# A minibinder at the surface of a Rotaria DUF5672 protein

The starting design is a 70-residue minibinder with two helices and a short strand between them. It rests mainly by its second helix against the target, a DUF5672 domain-containing protein from Rotaria.

Target sequence: MTPLDFPRVDFTGSEHINLLLTSASFWHQVQGEKILYFQTDSAICSNSSYKLTDFLQYDFTGVPWHRGGSYNGGFSLRSRKKLLHLLESNRARYRLHETNEDVWLSRNLPHVNARIASTHVANKFSVESIYHPRPFAVHKPYFKVLSPVNMKLLCNGCPEVITISFYC

Starting binder sequence: MSRPARRLDALLEQLKKLLRAAMRKSSSKTPGVPVFVVDDDDADEEELAEFDRLFMEVMRKYNEAKRAKR

Predicted complex (target, then binder):
């Protein structure tokens, strides 16, 4: 039995991720109900006030930004059951090139009654553009979406950021 | 070792294999590493605490390896 059965096409990195994570075939092959997906430009903080299991009640949490309503999925915890329900339903259809998978999934998962972490909860889970002193994780804070002061504070609270950023 | 602990060990071994593959570094910036988290409807507080501890130990070793490659 092959673990994954996806077409191998020459996509950009984001197109590959978008196709993979919106494929029902991929999620059917996944073992486990609550799935932590993370990109290698993420760091998990040993000094965090939180544990991974603090977030298991949610069907989706990711990296929040100030606008709200959706999440960056580069560090995310997801329910396999709810994702498959959405992807196999007729309630919403993902269209490649209109939006990235993480934005689409987080916006559309409410159609299947998924429990999505609030921005406040998601800020405990992972930081990109909204500072938290002791988050569970950090994803890609390099793009100056944090002030230099907040970046230094983040690196102090999460020393592991040095593995993904030169600005510690 | 209890039955839930055996499932946690298997999930953590899969995580270690995925992280080693990510550390090998390919020419592509491919997607992140999927991590399978045990369904928590049967787990008590002690089982969840043990999972959290083991998960963080695996991630500590991963971070040490990443730091050494810089």
């Amino acid at each position: 039995m092959t673990p994954l059965d996806f077409p191998r096409v020459d996509f950009t990195g984001s197109e590959h991720i978008n196709l993979l994570l919106t494929s029902a075939s991929f999620w059917h092959q996944v073992q486990g109900e609550k799935i932590l997906y993370f990109q290698t430009d993420s760091a998990i903080c040993s000094n965090s006030s939180y544990k991974l299991t603090d977030f298991l009640q949610y069907d989706f949490t990711g990296v929040p930004w100030h606008r709200g309503g959706s999440y960056n999925g580069g560090f995310s915890l997801r329910s396999r059951k709810k994702l498959l329900h959405l992807l196999e339903s007729n309630r919403a259809r993902y269209r490649l090139h209109e939006t990235n998978e993480d934005v689409w999934l987080s916006r559309n998962l409410p159609h299947v009654n998924a429990r999505i972490a609030s921005t406040h909860v998601a800020n405990k889970f992972s930081v990109e553009s909204i500072y938290h002193p002791r988050p569970f994780a950090v994803h890609k804070p390099y793009f100056k979406v944090l002030s230099p002061v907040n970046m230094k504070l983040l690196c102090n609270g999460c020393p592991e950021v040095i593995t993904i950023s030169f600005y510690c | 070792m209890s039955r839930p602990a055996r499932r946690l060990d298997a999930l953590l071994e899969q995580l270690k294999k995925l992280l080693r593959a990510a550390m090998r570094k390919s020419s592509s910036k491919t997607p992140g590493v999927p991590v399978f988290v045990v369904d928590d409807d049967d787990a008590d507080e002690e089982e969840l605490a043990e999972f959290d501890r083991l998960f963080m130990e695996v991630m500590r070793k991963y971070n040490e390896a990443k730091r050494a490659k810089r």

Along that helix, binder L48 and D52 meet target T53, binder F55, M56 and M59 gather around target I44, and binder K66 reaches target T40 and S42. Binder L19, in the first helix, and V33, in the strand, lie against target F38. All structures and outcomes here are computed predictions, and experiments might show otherwise.

Each trial makes one replacement in the baseline, the best binder so far.

## The two helices

Problem 1. Binder D9, in the first helix, has no lasting target contact. What does D9R do to predicted affinity?

Solution. It raises predicted affinity, and D9R joins the baseline. R9 makes no lasting contact either, so contacts do not explain the gain. Reversing the charge may help the helix or long-range electrostatics.

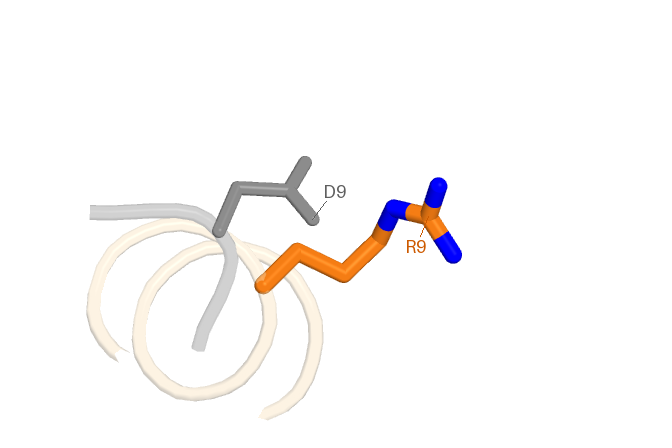
D9R, with the old side chain gray and the new one orange; target residues, blue in other close-ups, are too distant to appear. Dashes in these pictures mark polar contacts in a single prediction; the description keeps to bonds found in a majority of the models.

Problem 2. Binder F55, in the second helix, nestles among target L36, I44 and L52. Is F55L positive, negative or null for predicted affinity?

Solution. Strongly negative, the prediction says, and F55 stays. The variant cannot be placed reliably on the target. Leucine is also hydrophobic, but probably cannot fill this patch as the broad ring does.

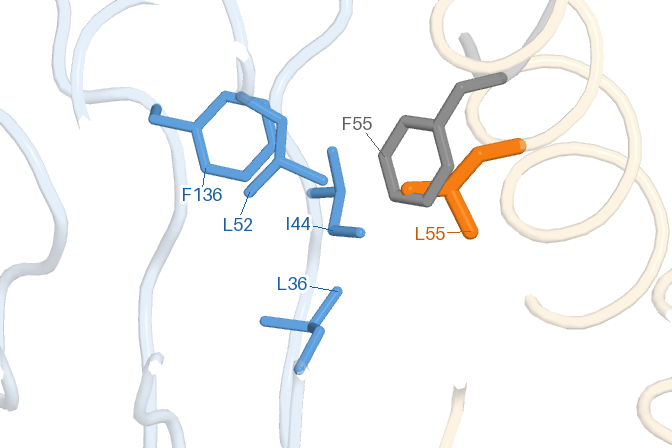
F55L beside target L36, I44, L52 and F136.

## The strand and its flanking loops

Problem 3. Binder G32, in the loop before the strand, has no stable target contact. Does G32R improve predicted binding over the baseline?

Solution. No, predicted binding is on a par, and G32 remains. The arginine finds no steady partner, suggesting that it stays in solvent, although binder L15 now meets target F38.

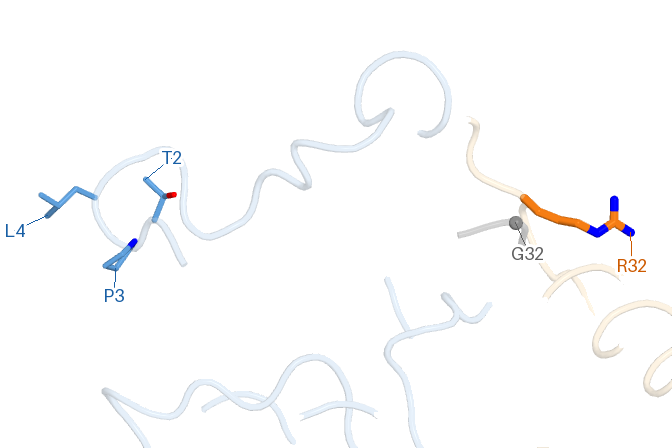
G32R near target T2, P3 and L4.

Problem 4. Binder F36, in the strand, only grazes target K34, I35 and L36. Would F36M bind any differently from the baseline?

Solution. No, essentially no differently as modelled, so F36 stays. Methionine settles against target Q31 and I35, and may simply trade one modest hydrophobic contribution for another.

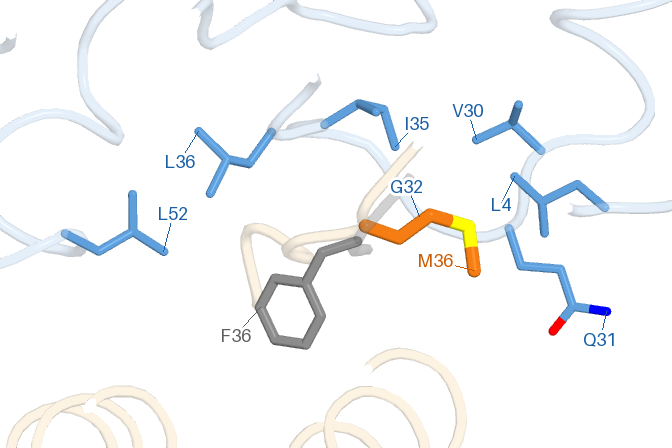
F36M with target Q31, I35, L36 and their neighbors.

Problem 5. Binder V38, just past the strand, touches target L56 and shares a backbone hydrogen bond with target K34. What does V38I do to predicted affinity?

Solution. It lowers predicted affinity, and the baseline is unchanged. I38 keeps the bond and contacts target K34, L52 and L56, while binder F51 reaches target L52 and binder R70 reaches target T163. These added contacts leave the decline unexplained.

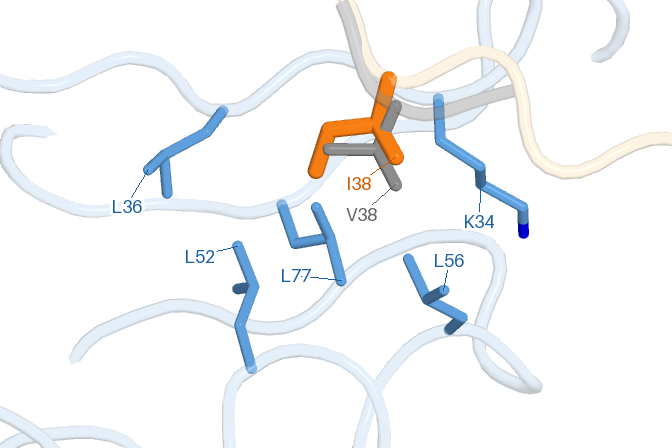
V38I among target K34, L36, L52, L56 and L77.

Problem 6. Binder S28, in the loop before the strand, has no regular target partner. Is S28G positive, negative or null for predicted affinity?

Solution. Most likely null, by the prediction, so S28 is retained. Glycine also stays unengaged, and any added flexibility seems to matter little.

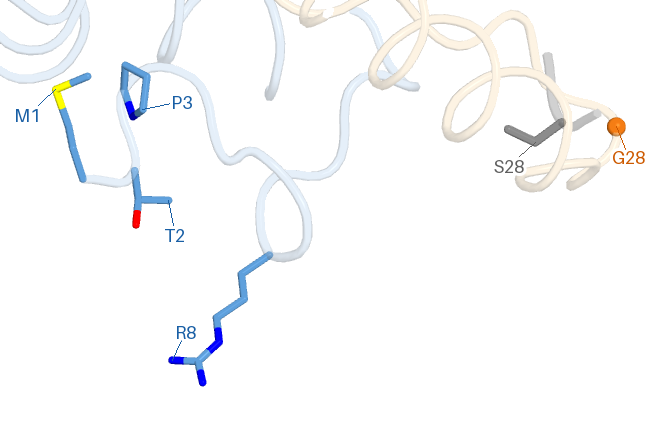
S28G near target M1, T2, P3 and R8.

Problem 7. Binder V35, in the strand, brushes target I35, L36 and Y37. Does V35M improve predicted binding over the baseline?

Solution. No, predicted binding declines, and V35 stays. Methionine reaches target L21, F26, W27, I35 and Y37, the binder shifts, and binder P34 gains a backbone hydrogen bond with target F38. Accommodating the longer side chain may compromise the overall fit.

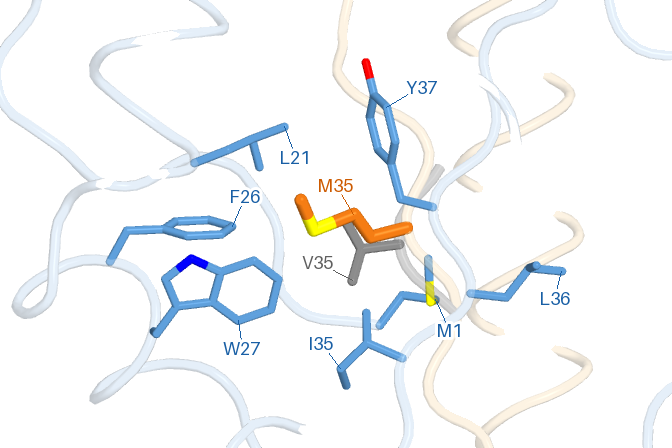
V35M with target residues including L21, F26, W27, I35 and Y37.

## The helices and the loop after the first helix

Problem 8. Binder F55 lies against target L36, I44 and L52. Would F55Y bind any differently from the baseline?

Solution. Yes, far more weakly as predicted, and F55 is kept. No dependable bound arrangement emerges. Tyrosine's hydroxyl may be crowded or buried without a partner. Together with F55L, this suggests a site selective for both shape and nonpolar character.

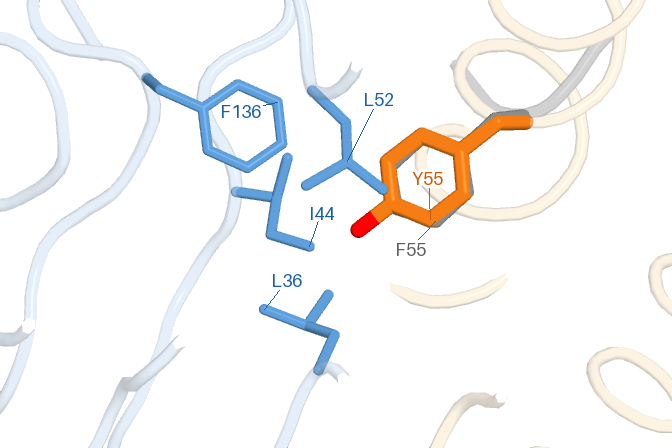
F55Y beside target L36, I44, L52 and F136.

Problem 9. Binder K66, in the second helix, hydrogen-bonds to the backbone of target T40 and S42 and touches target T163. What does K66R do to predicted affinity?

Solution. Nothing meaningful; predicted affinity holds steady and K66 remains. Arginine preserves those contacts, probably because either long, positive side chain can donate to backbone carbonyls. Contacts appear around the binder's strand, while binder M59 loses target F38.

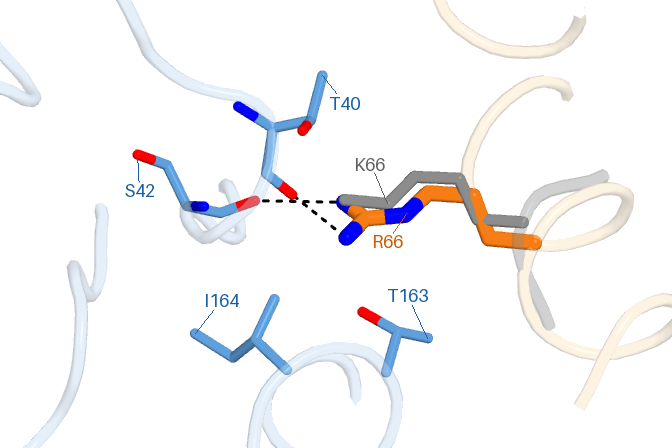
K66R with target T40, S42, T163 and I164.

Problem 10. Binder S28 has no persistent target contact from its loop. Is S28M positive, negative or null for predicted affinity?

Solution. The predicted effect is most likely null, and S28 stays. Methionine finds no lasting partner. With glycine also tolerated, this position appears to ask little of its side chain.

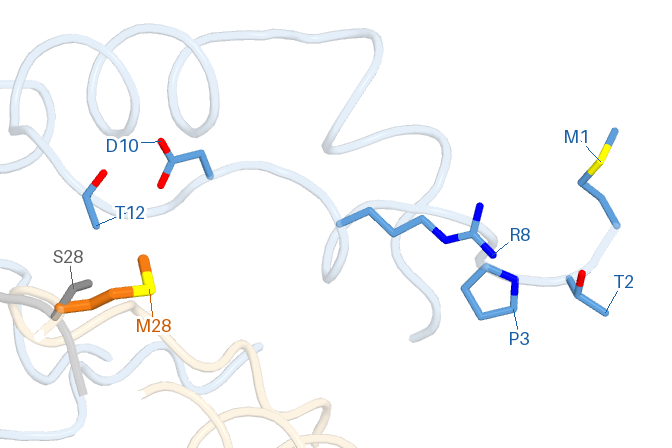
S28M near target M1, T2, P3, R8, D10 and T12.

Problem 11. Binder R24, in the first helix, makes no sustained target contact. Does R24I improve predicted binding over the baseline?

Solution. No, predicted binding declines, so R24 is retained. I24 is equally unengaged, and contacts offer no explanation. A branched hydrophobic residue may suit this helix less well, or the lost charge may matter.

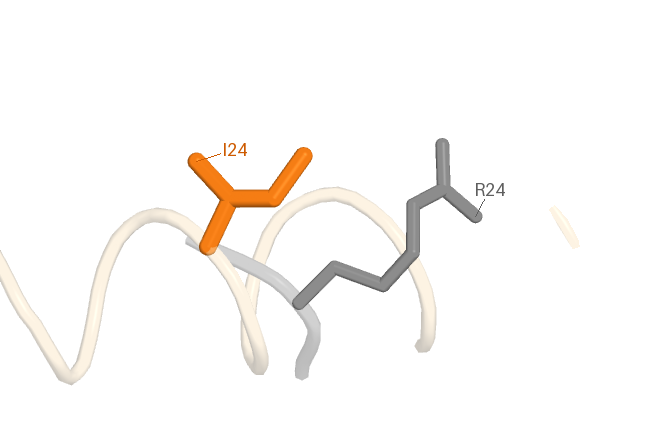
R24I, with the old binder laid onto the new pose and no target residue near enough to draw.

Problem 12. Binder D52, in the second helix, touches target K51 and T53, hydrogen-bonding to the backbone of target L52 and T53 and to the T53 side chain. Would D52Y bind any differently from the baseline?

Solution. Yes, it is expected to bind far more weakly, and D52 stays. The variant has no trustworthy placement. Aspartate probably caps the start of a target helix by accepting bonds from exposed backbone NH groups, a geometry that bulky tyrosine is unlikely to match.

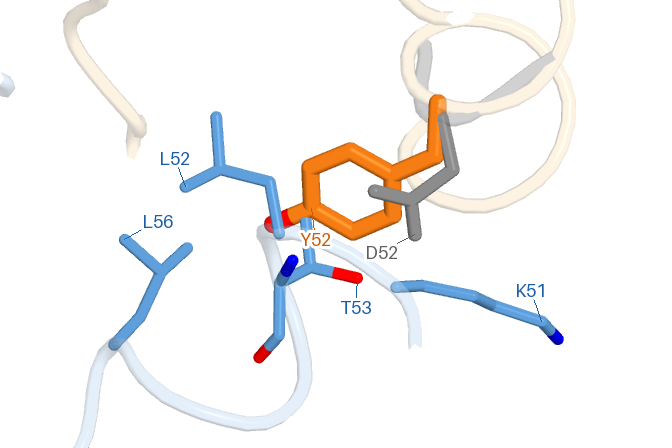
D52Y laid onto the earlier design's pose, beside target K51, L52, T53 and L56.

Problem 13. Binder D52 rests on target K51 and T53 and hydrogen-bonds with target L52 and T53. What does D52L do to predicted affinity?

Solution. It lowers predicted affinity sharply, leaving the baseline unchanged. Again no reliable pose is found. Leucine is nearer aspartate in size, but its side chain cannot hydrogen-bond, so both results point to loss of the carboxylate's bonds.

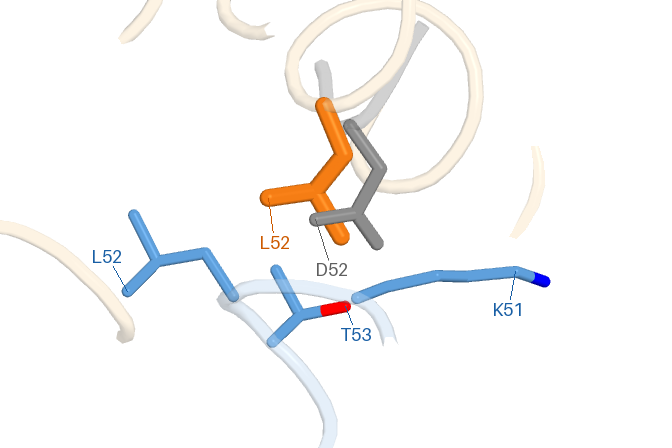
D52L laid onto the earlier design's pose, beside target K51, L52 and T53.

## Along the target's strand

Problem 14. Binder P34, in the strand, lightly touches target L36 and Y37. Is P34F positive, negative or null for predicted affinity?

Solution. Most likely positive, by the prediction, and P34F joins D9R in the baseline. The binder shifts, with F34 contacting target F38 and T40 and forming a backbone hydrogen bond with target F38. Binder G32 now bonds to target T40 and binder P31 meets target D41, while binder K66 loses its bond to target S42. Proline lacks a backbone NH and restricts the chain, so phenylalanine plausibly allows better strand pairing while adding nonpolar surface.

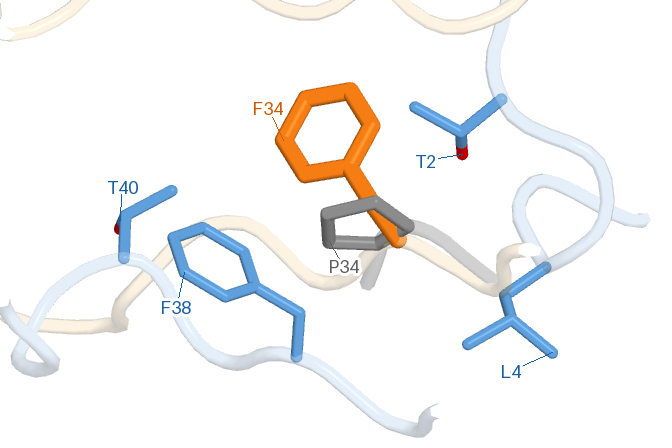
P34F with target T2, L4, F38 and T40.

Problem 15. Binder V38 now touches target K34, L52 and L56 and retains its backbone bond with target K34. Does V38I improve predicted binding over this baseline?

Solution. Yes, predicted binding improves greatly, and V38I is carried forward. I38 keeps the bond and lies against target L52 and L56. Binder V33 gains target Q39 and binder F51 gains target L52, while binder F34 and F55 release target T40 and I44, respectively. The same replacement hurt in trial 5, and the baselines differ only by P34F. The shifted strand may let the extra methyl group fit against the target's leucines.

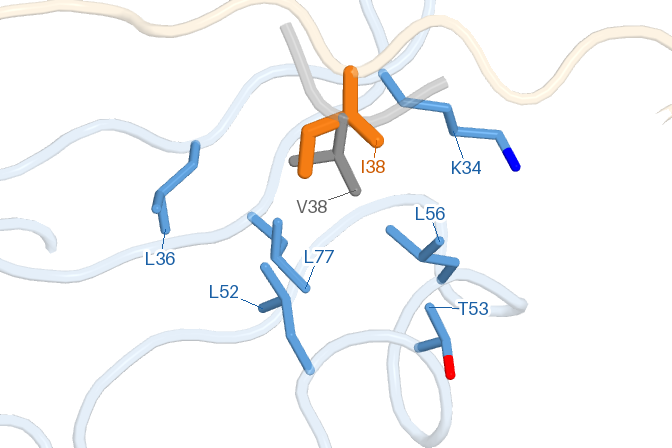
V38I among target K34, L36, L52, T53, L56 and L77.

## The first helix and the ends of the strand

Problem 16. Binder K17, in the first helix, has no lasting target contact. Would K17Q bind any differently from the baseline?

Solution. Yes, far more weakly as modelled, so K17 stays. Glutamine just grazes target D5. Some contacts form elsewhere, but binder L19, V33 and V35 lose target F38, Q39 and F26, respectively. Removing a positive charge near acidic target D5 may contribute, though the contacts do not clearly explain so large a drop.

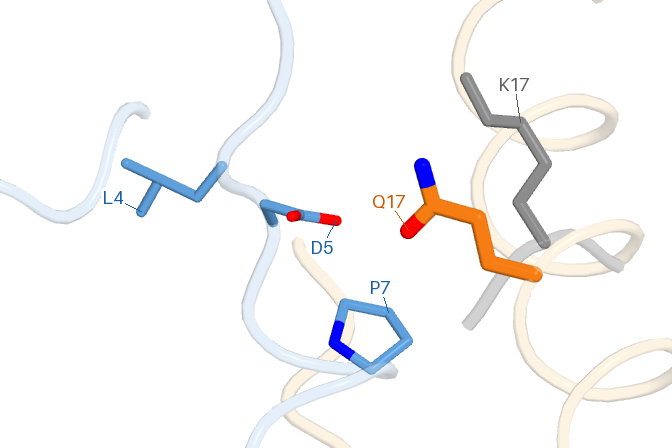
K17Q near target L4, D5 and P7.

Problem 17. Binder V33, in the strand, rests against target Y37 and Q39. What does V33P do to predicted affinity?

Solution. It lowers predicted affinity greatly, and V33 remains. Proline keeps both partners and adds target F11. Among other changes, however, binder G32 loses its backbone pairing with target T40 and binder P31 leaves target D41. The rigid ring probably distorts the entry to the strand.

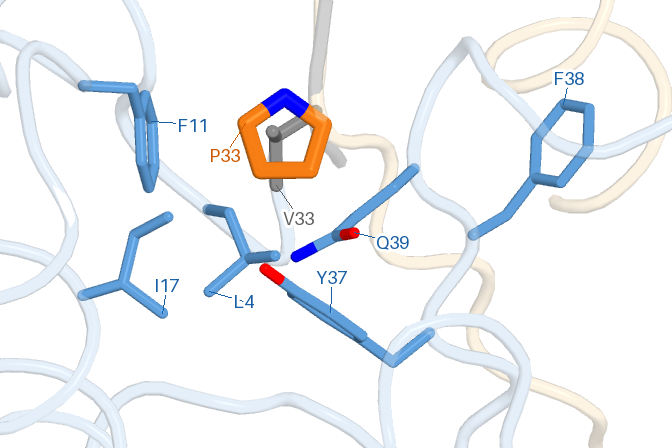
V33P with target L4, F11, I17, Y37, F38 and Q39.

Problem 18. Binder D39, in the loop after the strand, has no stable target partner. Is D39S positive, negative or null for predicted affinity?

Solution. Most likely negative, as computed, so D39 is kept. Serine forms backbone hydrogen bonds with target E33 and K34, but packing rearranges elsewhere, with binder V33 and V35 losing target Q39 and F26. The new bonds may not repay those losses or the removal of a negative charge near target K34.

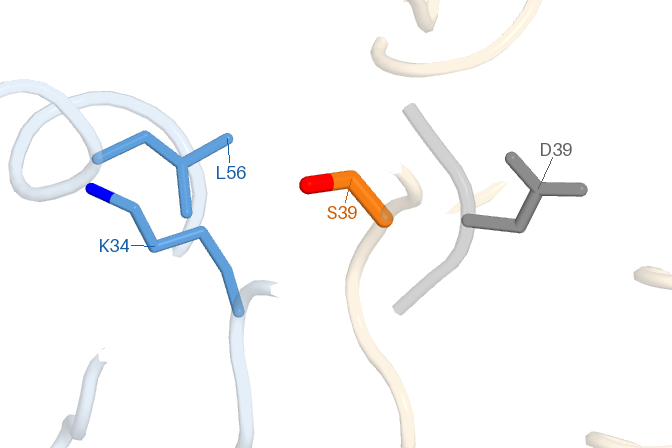
D39S near target K34 and L56.

Problem 19. Binder G32 now hydrogen-bonds through its backbone to both the backbone and side chain of target T40. Does G32R improve predicted binding over this baseline?

Solution. No, predicted binding is on a par, and G32 stays. Arginine keeps those bonds and adds a salt bridge to target D5, which may be worth little if exposed to water. Among other rearrangements, binder L19 and V35 lose target F38 and F26, so those losses alone probably do not explain trials 16 and 18.

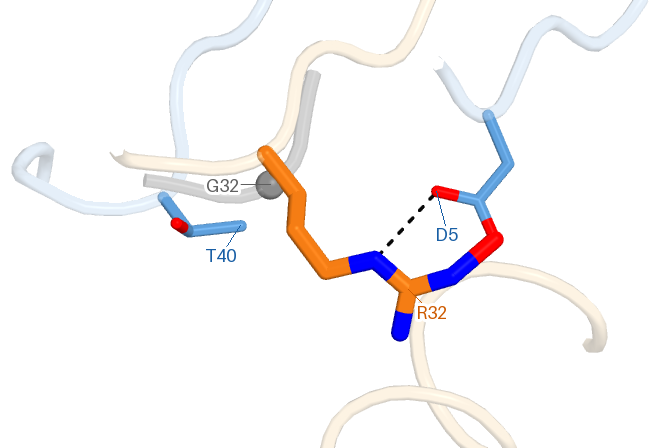
G32R with target D5 and T40.

## The whole interface

The best design carries D9R, P34F and V38I, and is predicted to bind far better than the starting design.

Final binder sequence: MSRPARRLRALLEQLKKLLRAAMRKSSSKTPGVFVFVIDDDDADEEELAEFDRLFMEVMRKYNEAKRAKR

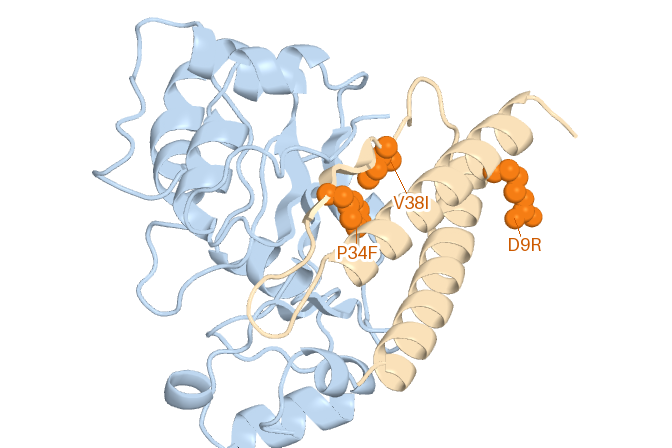
The whole final complex, with the target pale blue, the binder pale orange and the side chains changed by D9R, P34F and V38I as orange spheres.

The predictions favor a binder whose backbone pairs with target K34, L36, F38 and T40 through binder positions 38, 36, 34 and 32. They prefer phenylalanine at binder 34 against target F38 and, once that is present, isoleucine at binder 38 against target L52 and L56. Valine suits binder 33 and 35, whereas proline in the strand and the longer methionine at 35 are best avoided.

On the second helix, they favor a short hydrogen-bond acceptor, binder D52, facing target L52 and T53, and a nonpolar aromatic ring, binder F55, against target L36, L52 and F136. Neither position tolerates leucine or tyrosine. Away from steady contacts, they prefer charged binder R9, K17, R24 and D39, while binder 28, 32, 36 and 66 accept the replacements tried without benefit. Extra contacts alone are a poor guide: the predictions favor those that leave the strand pairing and the second helix's anchors intact.